# Reviewing a minibinder against Solanum Rcd1

The starting design was a 68-residue minibinder that laid two helices against a largely helical face of its target, the Solanum cell differentiation protein Rcd1.

Target sequence: MLLLEVTSVYRKFSPSMLSMREATRVCCALALFQVLANNPETRRGLIKAKIPCYFYPFLKPCEDHDEPLEHVRITTLGVLGDLTKFDDPYGSQALHLFLESEVVPLCLKCMDACDEMSRKLATLIVMKILTQESGLTYCCATPERFFAIVQVLR

Starting binder: SDRRILRLLPRLQVMLAFVDDGEDTEKKKERLIKVLIKLAVVVFDGDDEDEIEEVADAADDFIDDFLN

Modelled complex:
């Protein structure tokens, strides 16, 4: 249901063929996913089902500024921001999912090259990950990640 | 109205993501969540522009009140 709204626009995302109506519906679905992320039980369900992996295509920066895609990216980052609750009993599953995926590299790109709202949310997500010992270790494991983080935080 | 909704939704979602971890956190989140759900539902129900604009007006009023 909500996932179908998200997946329905995959073919239109690159190239950017997303209409204002389609972007509005996807953002509404993402808003409801963010509501689910704010309840510990439903947040756990989203992580167990690996639902955030369906959102990663929306985080890729477009070379052109595209207002509908910008809004979809902001709402996607909002969902991920509320999923970064690593201090509950199942928070290690969420951290593991994010570290094994492209979330950190995508957030760093958003921090460097996106609109102000996307940069703020991506910074929040990265900072929450870096406050975890394994998140910090993972991000510092390669010079490339370390330098990318330092450059963006500067 | 689609443009208006696209401006409101991300703003409300940012506000929800940055709700501080204070004593009132859950109450603030509940208020934001109610506004988000109402806005999303009226868009999905989708055919009454007057209702969509009414809910959008209420969301604008909520944002002003929430920030005060």
């Amino acid at each position: 249901m909500l996932l179908l709204e998200v997946t329905s626009v995959y073919r239109k995302f690159s190239p950017s063929m997303l209409s204002m109506r389609e972007a509005t519906r996807v953002c509404c679905a993402l808003a409801l996913f963010q509501v689910l992320a704010n309840n510990p039980e439903t947040r756990r369900g989203l992580i167990k089902a690996k639902i955030p992996c369906y959102f990663y295509p929306f985080l890729k920066p477009c070379e052109d500024h595209d207002e509908p895609l910008e809004h979809v990216r902001i709402t996607t980052l909002g969902v991920l921001g509320d999923l970064t609750k690593f201090d509950d009993p199942y928070g290690s599953q969420a951290l593991h999912l994010f570290l094994e995926s492209e979330v950190v590299p995508l957030c760093l790109k958003c921090m460097d090259a996106c609109d102000e709202m996307s940069r703020k949310l991506a910074t929040l997500i990265v900072m929450k990950i870096l406050t975890q010992e394994s998140g910090l270790t993972y991000c510092c494991a390669t010079p490339e990640r370390f330098f990318a983080i330092v450059q963006v935080l500067r | 109205s689609d443009r208006r909704i696209l401006r409101l939704l991300p703003r409300l979602q940012v506000m929800l993501a940055f709700v501080d971890d204070g004593e009132d956190t859950e109450k603030k989140k509940e208020r934001l969540i109610k506004v988000l759900i109402k806005l999303a539902v009226v868009v999905f129900d989708g055919d009454d522009e007057d209702e969509i604009e009414e809910v959008a007006d209420a969301a604008d009023d909520f944002i002003d009140d929430f920030l005060n």

The binder's first helix ran from target Met20 and Arg21, past Gln34 and Thr75, to Leu121 and Leu124. Its second helix covered target Cys28, Leu32 and Val35. All structures and binding outcomes here were computed, and none was measured in an assay.

Each mutant was built from and compared with the template, the leading design at that point. Mutations always refer to the binder.

## 1. Leu16Ser

Leu16, in the first helix, rested against target Gln34 and Asn38. In silico, Leu16Ser lowered affinity sharply. No reliable binding mode emerged; serine was probably too short to cover these target side chains.

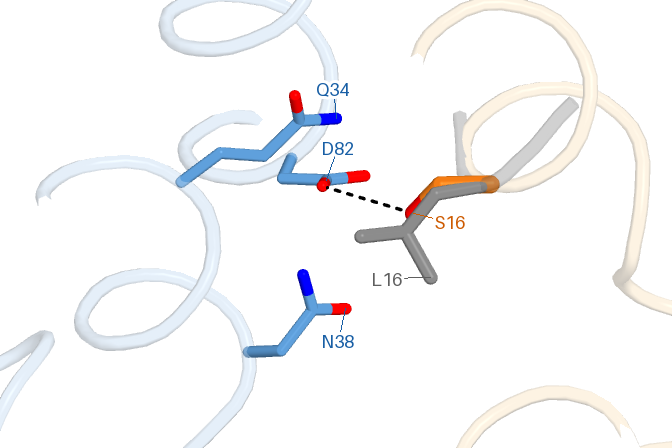
Leu16Ser near target Gln34, Asn38 and Asp82, with the old side chain gray, the new one orange and target residues blue. Dashes in these pictures mark polar contacts in a single prediction; a bond that most other predictions lack is treated as absent in the text.

## 2. Gln13His

Gln13, midway along the interface, touched target Ala31 and hydrogen-bonded to Gln34 and the Thr75 backbone. Gln13His was expected to weaken binding greatly. The mutant could not be placed with confidence, perhaps because a rigid ring fitted poorly where flexible glutamine had reached its partners.

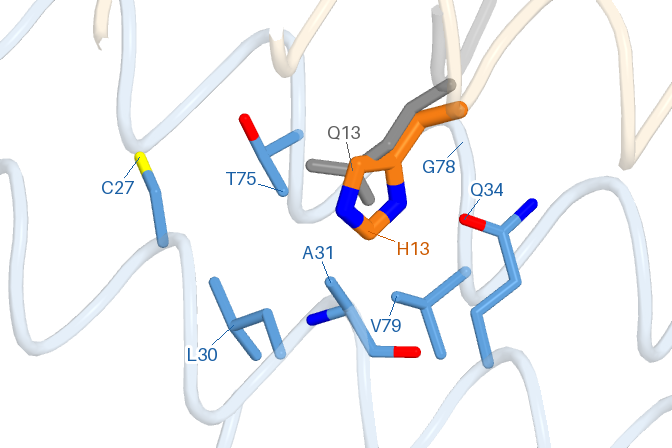
Gln13His with target Ala31, Gln34, Thr75 and Gly78.

## 3. Leu9Phe

Leu9, in the first helix, lay against target Cys27 and Cys28. Modeling suggested that, upon Leu9Phe, the binder lost affinity. Its placement became uncertain, and the larger ring may have crowded the target helix.

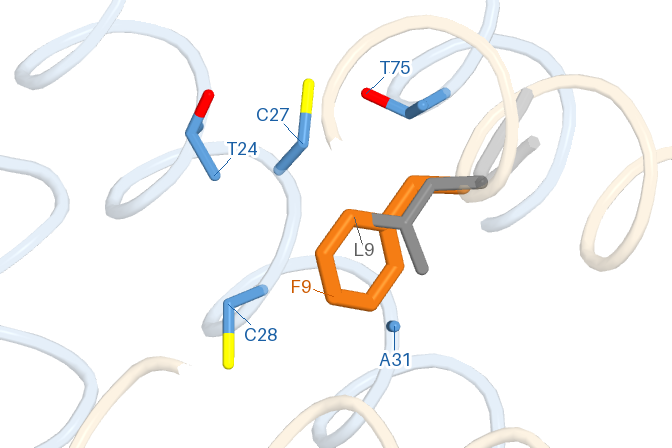
Leu9Phe beside target Thr24, Cys27, Cys28 and Ala31.

## 4. Ala40Phe

Ala40, in the second helix, met target Cys28 and Leu32. With Ala40Phe, predicted binding got worse. No dependable complex was obtained, suggesting that a space suited to a methyl group could not take a ring.

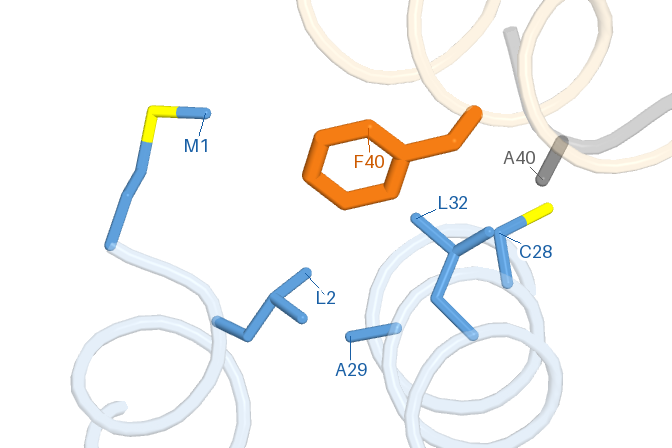
Ala40Phe facing target Cys28, Ala29 and Leu32.

## 5. Ile37Leu

Ile37, in the second helix, touched target Val35. Ile37Leu left the binder about equally good in the prediction, and was not kept. Leucine, similarly sized and nonpolar, preserved the contact. Elsewhere, binder Arg3 lost its salt bridge to target Glu67, apparently at little cost.

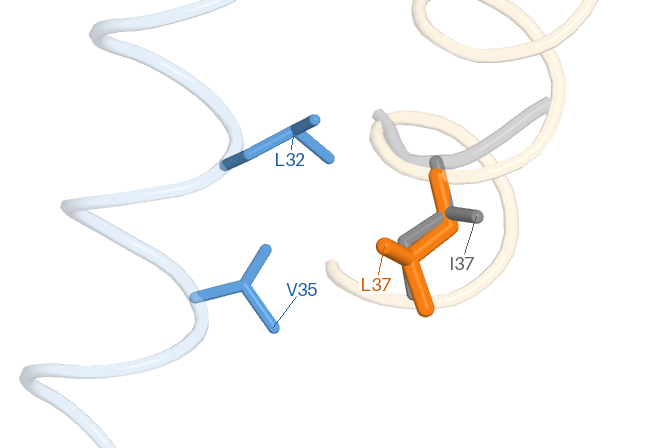
Ile37Leu near target Leu32 and Val35.

## 6. Ile33Tyr

Ile33, a helical turn earlier, also leaned on target Val35. In silico, Ile33Tyr lowered affinity. Tyrosine reached both Val35 and Asn38 of the target, while target Thr75 gained a hydrogen bond from binder Gln13 and lost contact with binder Pro10. These shifts did not clearly explain the loss.

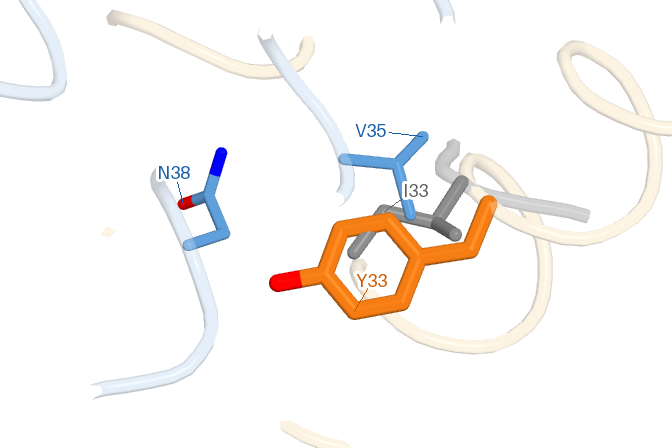
Ile33Tyr beside target Val35 and Asn38.

## 7. Arg3Met/Arg7Ala/Gln13Thr

Arg3 touched target Met20 and paired with Glu67, which binder Arg7 only grazed. Gln13 held its hydrogen bonds to target Gln34 and Thr75. Together, the mutations were expected to leave affinity roughly intact, and none was carried forward.

Met3 kept the Met20 contact without the salt bridge, and Ala7 brushed target His71. Thr13 still bonded to target Gln34 and touched Thr75 and Gly78, but lost the Thr75 backbone bond. Gains and losses may have cancelled.

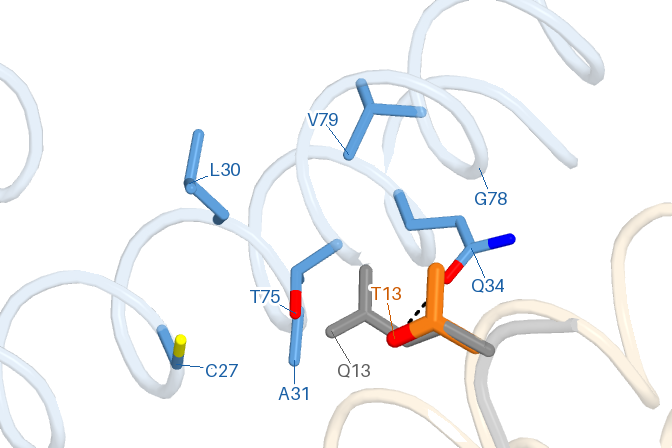
Gln13Thr with target Ala31, Gln34, Thr75 and Gly78.

## 8. Lys29Pro

Lys29, in the second helix, hydrogen-bonded to target Asn38 but sat near the like-charged Lys85. Modeling suggested that the binder lost affinity upon Lys29Pro. Proline made no lasting target contact, and binder Pro10 slipped off target His71. Helix distortion and the missing bond may have outweighed any relief of repulsion.

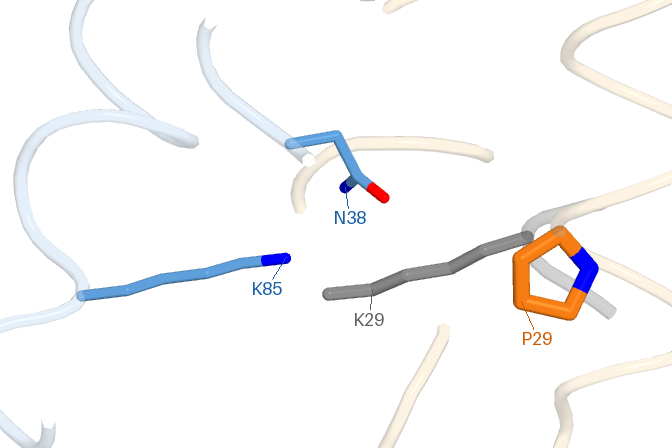
Lys29Pro near target Asn38 and Lys85.

## 9. Asp2Arg

Asp2, at the start of the first helix, touched target Met20 and formed a salt bridge with Arg21. With Asp2Arg, predicted binding got much worse. No trustworthy arrangement was found, plausibly because charge reversal turned attraction to Arg21 into repulsion.

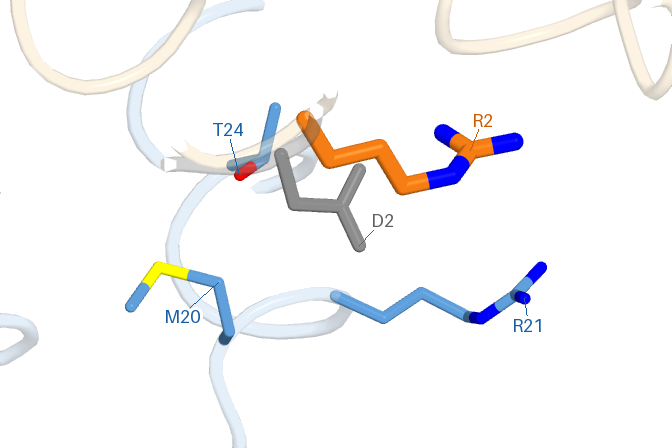
Asp2Arg beside target Met20, Arg21 and Thr24.

## 10. Ile37Pro

Ile37 supplied a nonpolar contact with target Val35. Ile37Pro left a far weaker binder in the prediction, with no well-defined position on the target. Since leucine had been tolerated, the likely cause was proline disrupting the helix's backbone hydrogen bonds.

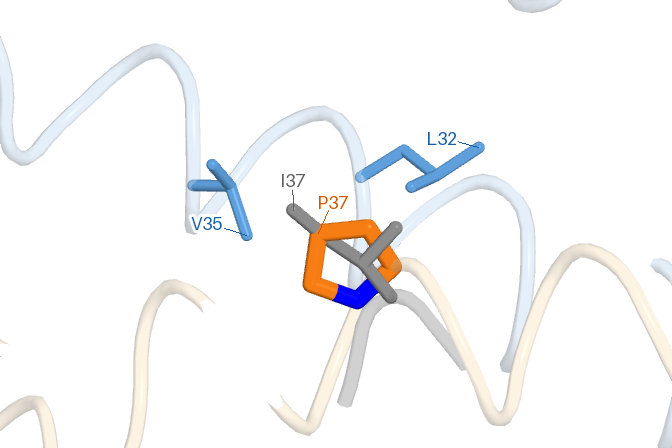
Ile37Pro near target Leu32 and Val35.

## 11. Leu36Tyr

Leu36, in the second helix, also rested on target Val35. In silico, Leu36Tyr lowered affinity greatly. The complex could not be modeled reliably; the bulky, polar-tipped ring probably did not fit between the helices.

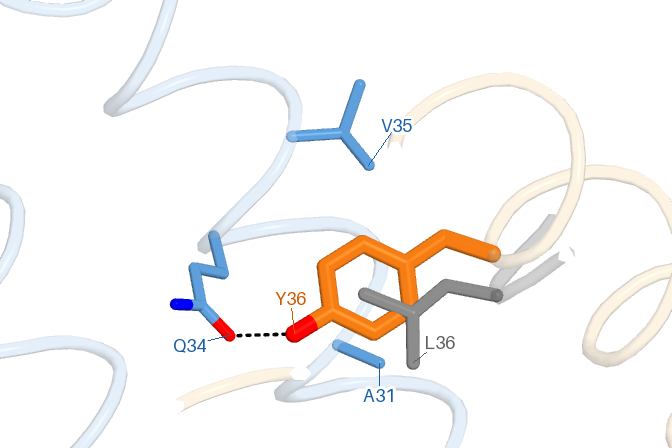
Leu36Tyr facing target Ala31, Gln34 and Val35.

## 12. Gln13Ser

Gln13 touched target Ala31 and bridged Gln34 and Thr75. Gln13Ser was expected to raise affinity, and this mutant became the template.

Serine gave up the Ala31 contact but kept the hydrogen bonds to Gln34 and the Thr75 backbone. Binder Ala17 newly met target Gly78 and Gly81, although binder Pro10 left target Thr75 and binder Leu36 left target Val35. The smaller side chain may have let the first helix settle closer while retaining its polar anchors.

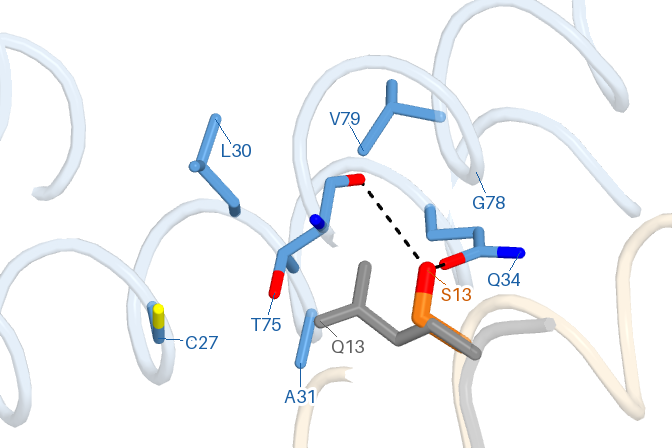
Gln13Ser with target Ala31, Gln34, Thr75 and Gly78.

## 13. Val14Ala/Phe18Leu/Phe44Arg

In the new template, Val14 touched target Leu121, and Phe18 touched Leu121 and Leu124. Phe44, in the second helix, spread across target Glu5, Arg25, Cys28, Ala29 and Leu32. Modeling suggested that the binder gained affinity with these mutations, and all three entered the template.

Ala14 contacted target Met117 and Leu121, and Leu18 contacted Lys120 and Leu121. Arg44 only skimmed target Cys28 and Leu32, while binder Leu36 picked up target Ala31. The helices may have seated better, but no single mutation could be credited.

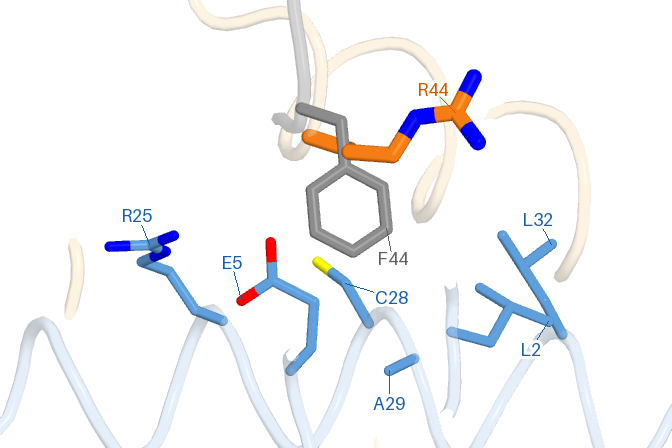
Phe44Arg near target Glu5, Arg25, Cys28 and Leu32.

## 14. Leu18Phe

Leu18 lay against target Lys120 and Leu121, and this mutation restored the original residue. With Leu18Phe, predicted binding stayed about where it was, so the template kept leucine. The ring added target Leu124, and binder Lys29 regained its bond to target Asn38, without evident benefit. Phe18Leu therefore probably had not driven the preceding gain.

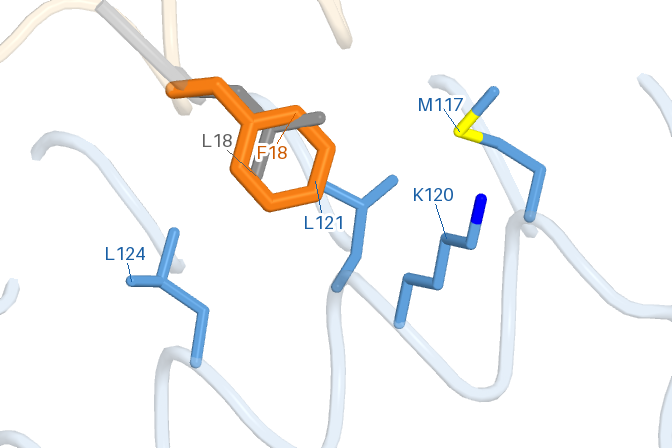
Leu18Phe with target Met117, Lys120, Leu121 and Leu124.

## 15. Leu36Arg

Leu36 now sat against target Ala31. Leu36Arg left a much weaker binder in the prediction, without a credible bound structure. Arginine probably put a long, charged group into a tight nonpolar space. Like tyrosine, it was both larger and more polar than leucine.

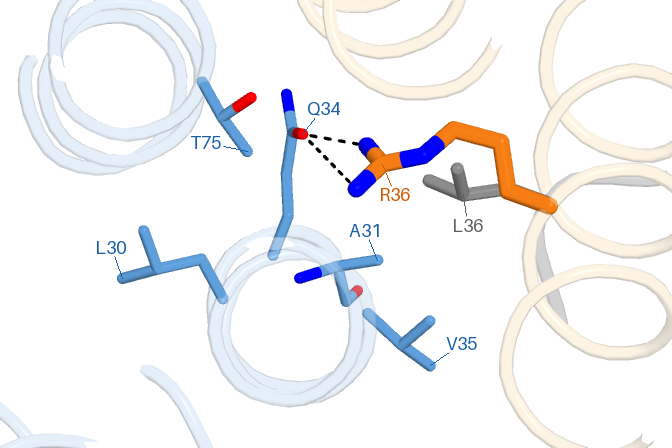
Leu36Arg near target Ala31, Gln34 and Val35.

## 16. Ser13Lys

Ser13 hydrogen-bonded to target Gln34 and the Thr75 backbone. In silico, Ser13Lys cut affinity severely, and the binder's position became uncertain. Lysine likely brought unpaired charge and excess length to a site that had accepted neutral glutamine and serine.

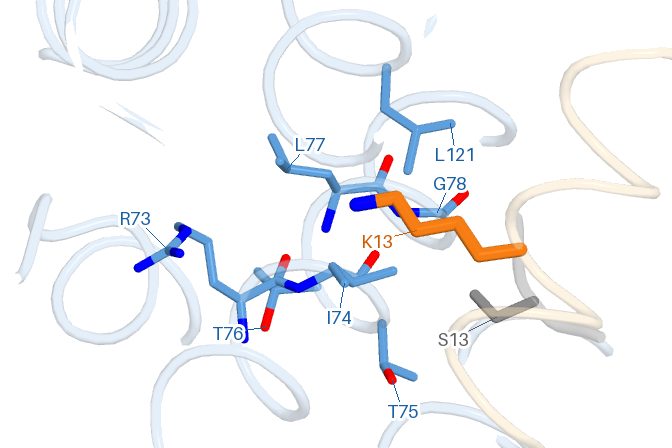
Ser13Lys, overlaid on the template's pose, with target Ile74, Thr75, Gly78 and Leu121.

## 17. Asp2Asn/Leu6Phe/Ser13Phe

Asp2 paired with target Arg21, and Ser13 bonded to target Gln34 and Thr75. Leu6, between them in the first helix, nestled among target Met20, Ala23, Thr24, Cys27 and His71. The combination was expected to lower affinity greatly, and gave no convincing complex. The lost charge, the lost hydroxyl or crowding by either ring could have been responsible.

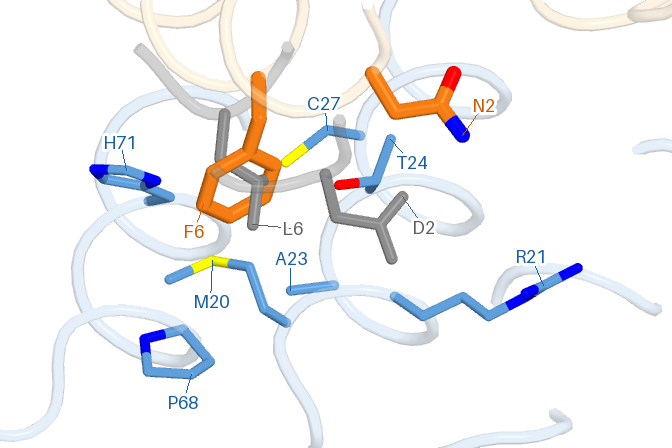
Leu6Phe and Asp2Asn with target Met20, Arg21, Thr24, Cys27 and His71.

## 18. Gly46Ser

Gly46, in a loop after the second helix, had no persistent target contact. Modeling suggested that the binder gained affinity upon Gly46Ser, which was kept. Serine also stayed clear of the target, so contacts did not explain the gain. It may have stiffened the loop.

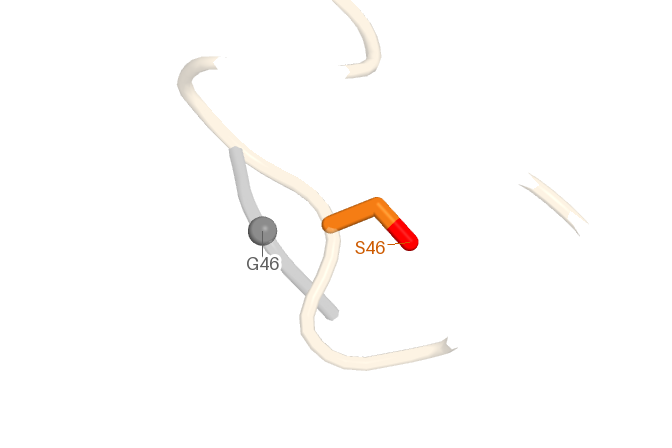
Gly46Ser, with no target residue close enough to be drawn.

## What the target wants from a binder

The best design carried Gln13Ser/Val14Ala/Phe18Leu/Phe44Arg/Gly46Ser. Its interface was confidently modeled, and its predicted binding was far better than that of the starting design.

Final binder: SDRRILRLLPRLSAMLALVDDGEDTEKKKERLIKVLIKLAVVVRDSDDEDEIEEVADAADDFIDDFLN

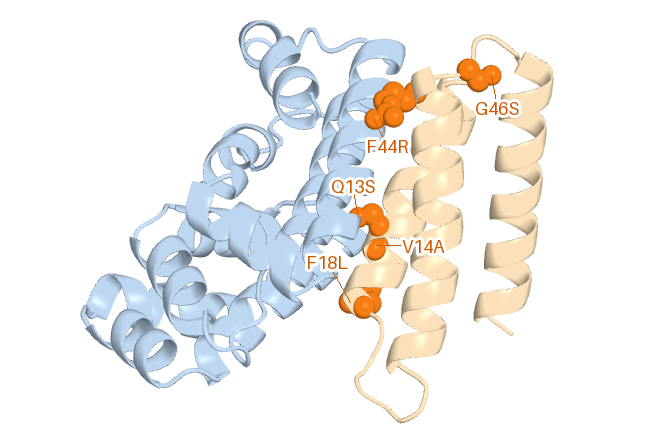
The final complex, with the target pale blue, the binder pale orange and side chains that differ from the start as orange spheres.

Along the binder's first helix, the predictions favored an acidic residue at position 2, facing target Arg21, and a small, neutral hydrogen-bonding residue at 13, between target Gln34 and Thr75. They favored leucine at 9, on the target cysteines, and at 16, over target Gln34 and Asn38. Leu6 sat in a broad contact patch but was never changed alone. Position 18 accepted leucine or phenylalanine against target Leu121.

Along the second helix, they favored aliphatic side chains at 33, 36 and 37, around target Ala31 and Val35, and alanine at 40, against target Cys28 and Leu32. Serine was preferred to glycine at loop position 46. Ala14 and Arg44 were supported only as part of a group.

The predictions disfavored rings at binder positions 9, 13, 33, 36 and 40, positive charge at 2, 13 and 36, shortening Leu16 to serine, and proline in the second helix. Overall, they favored a close fit from modestly sized side chains over added bulk.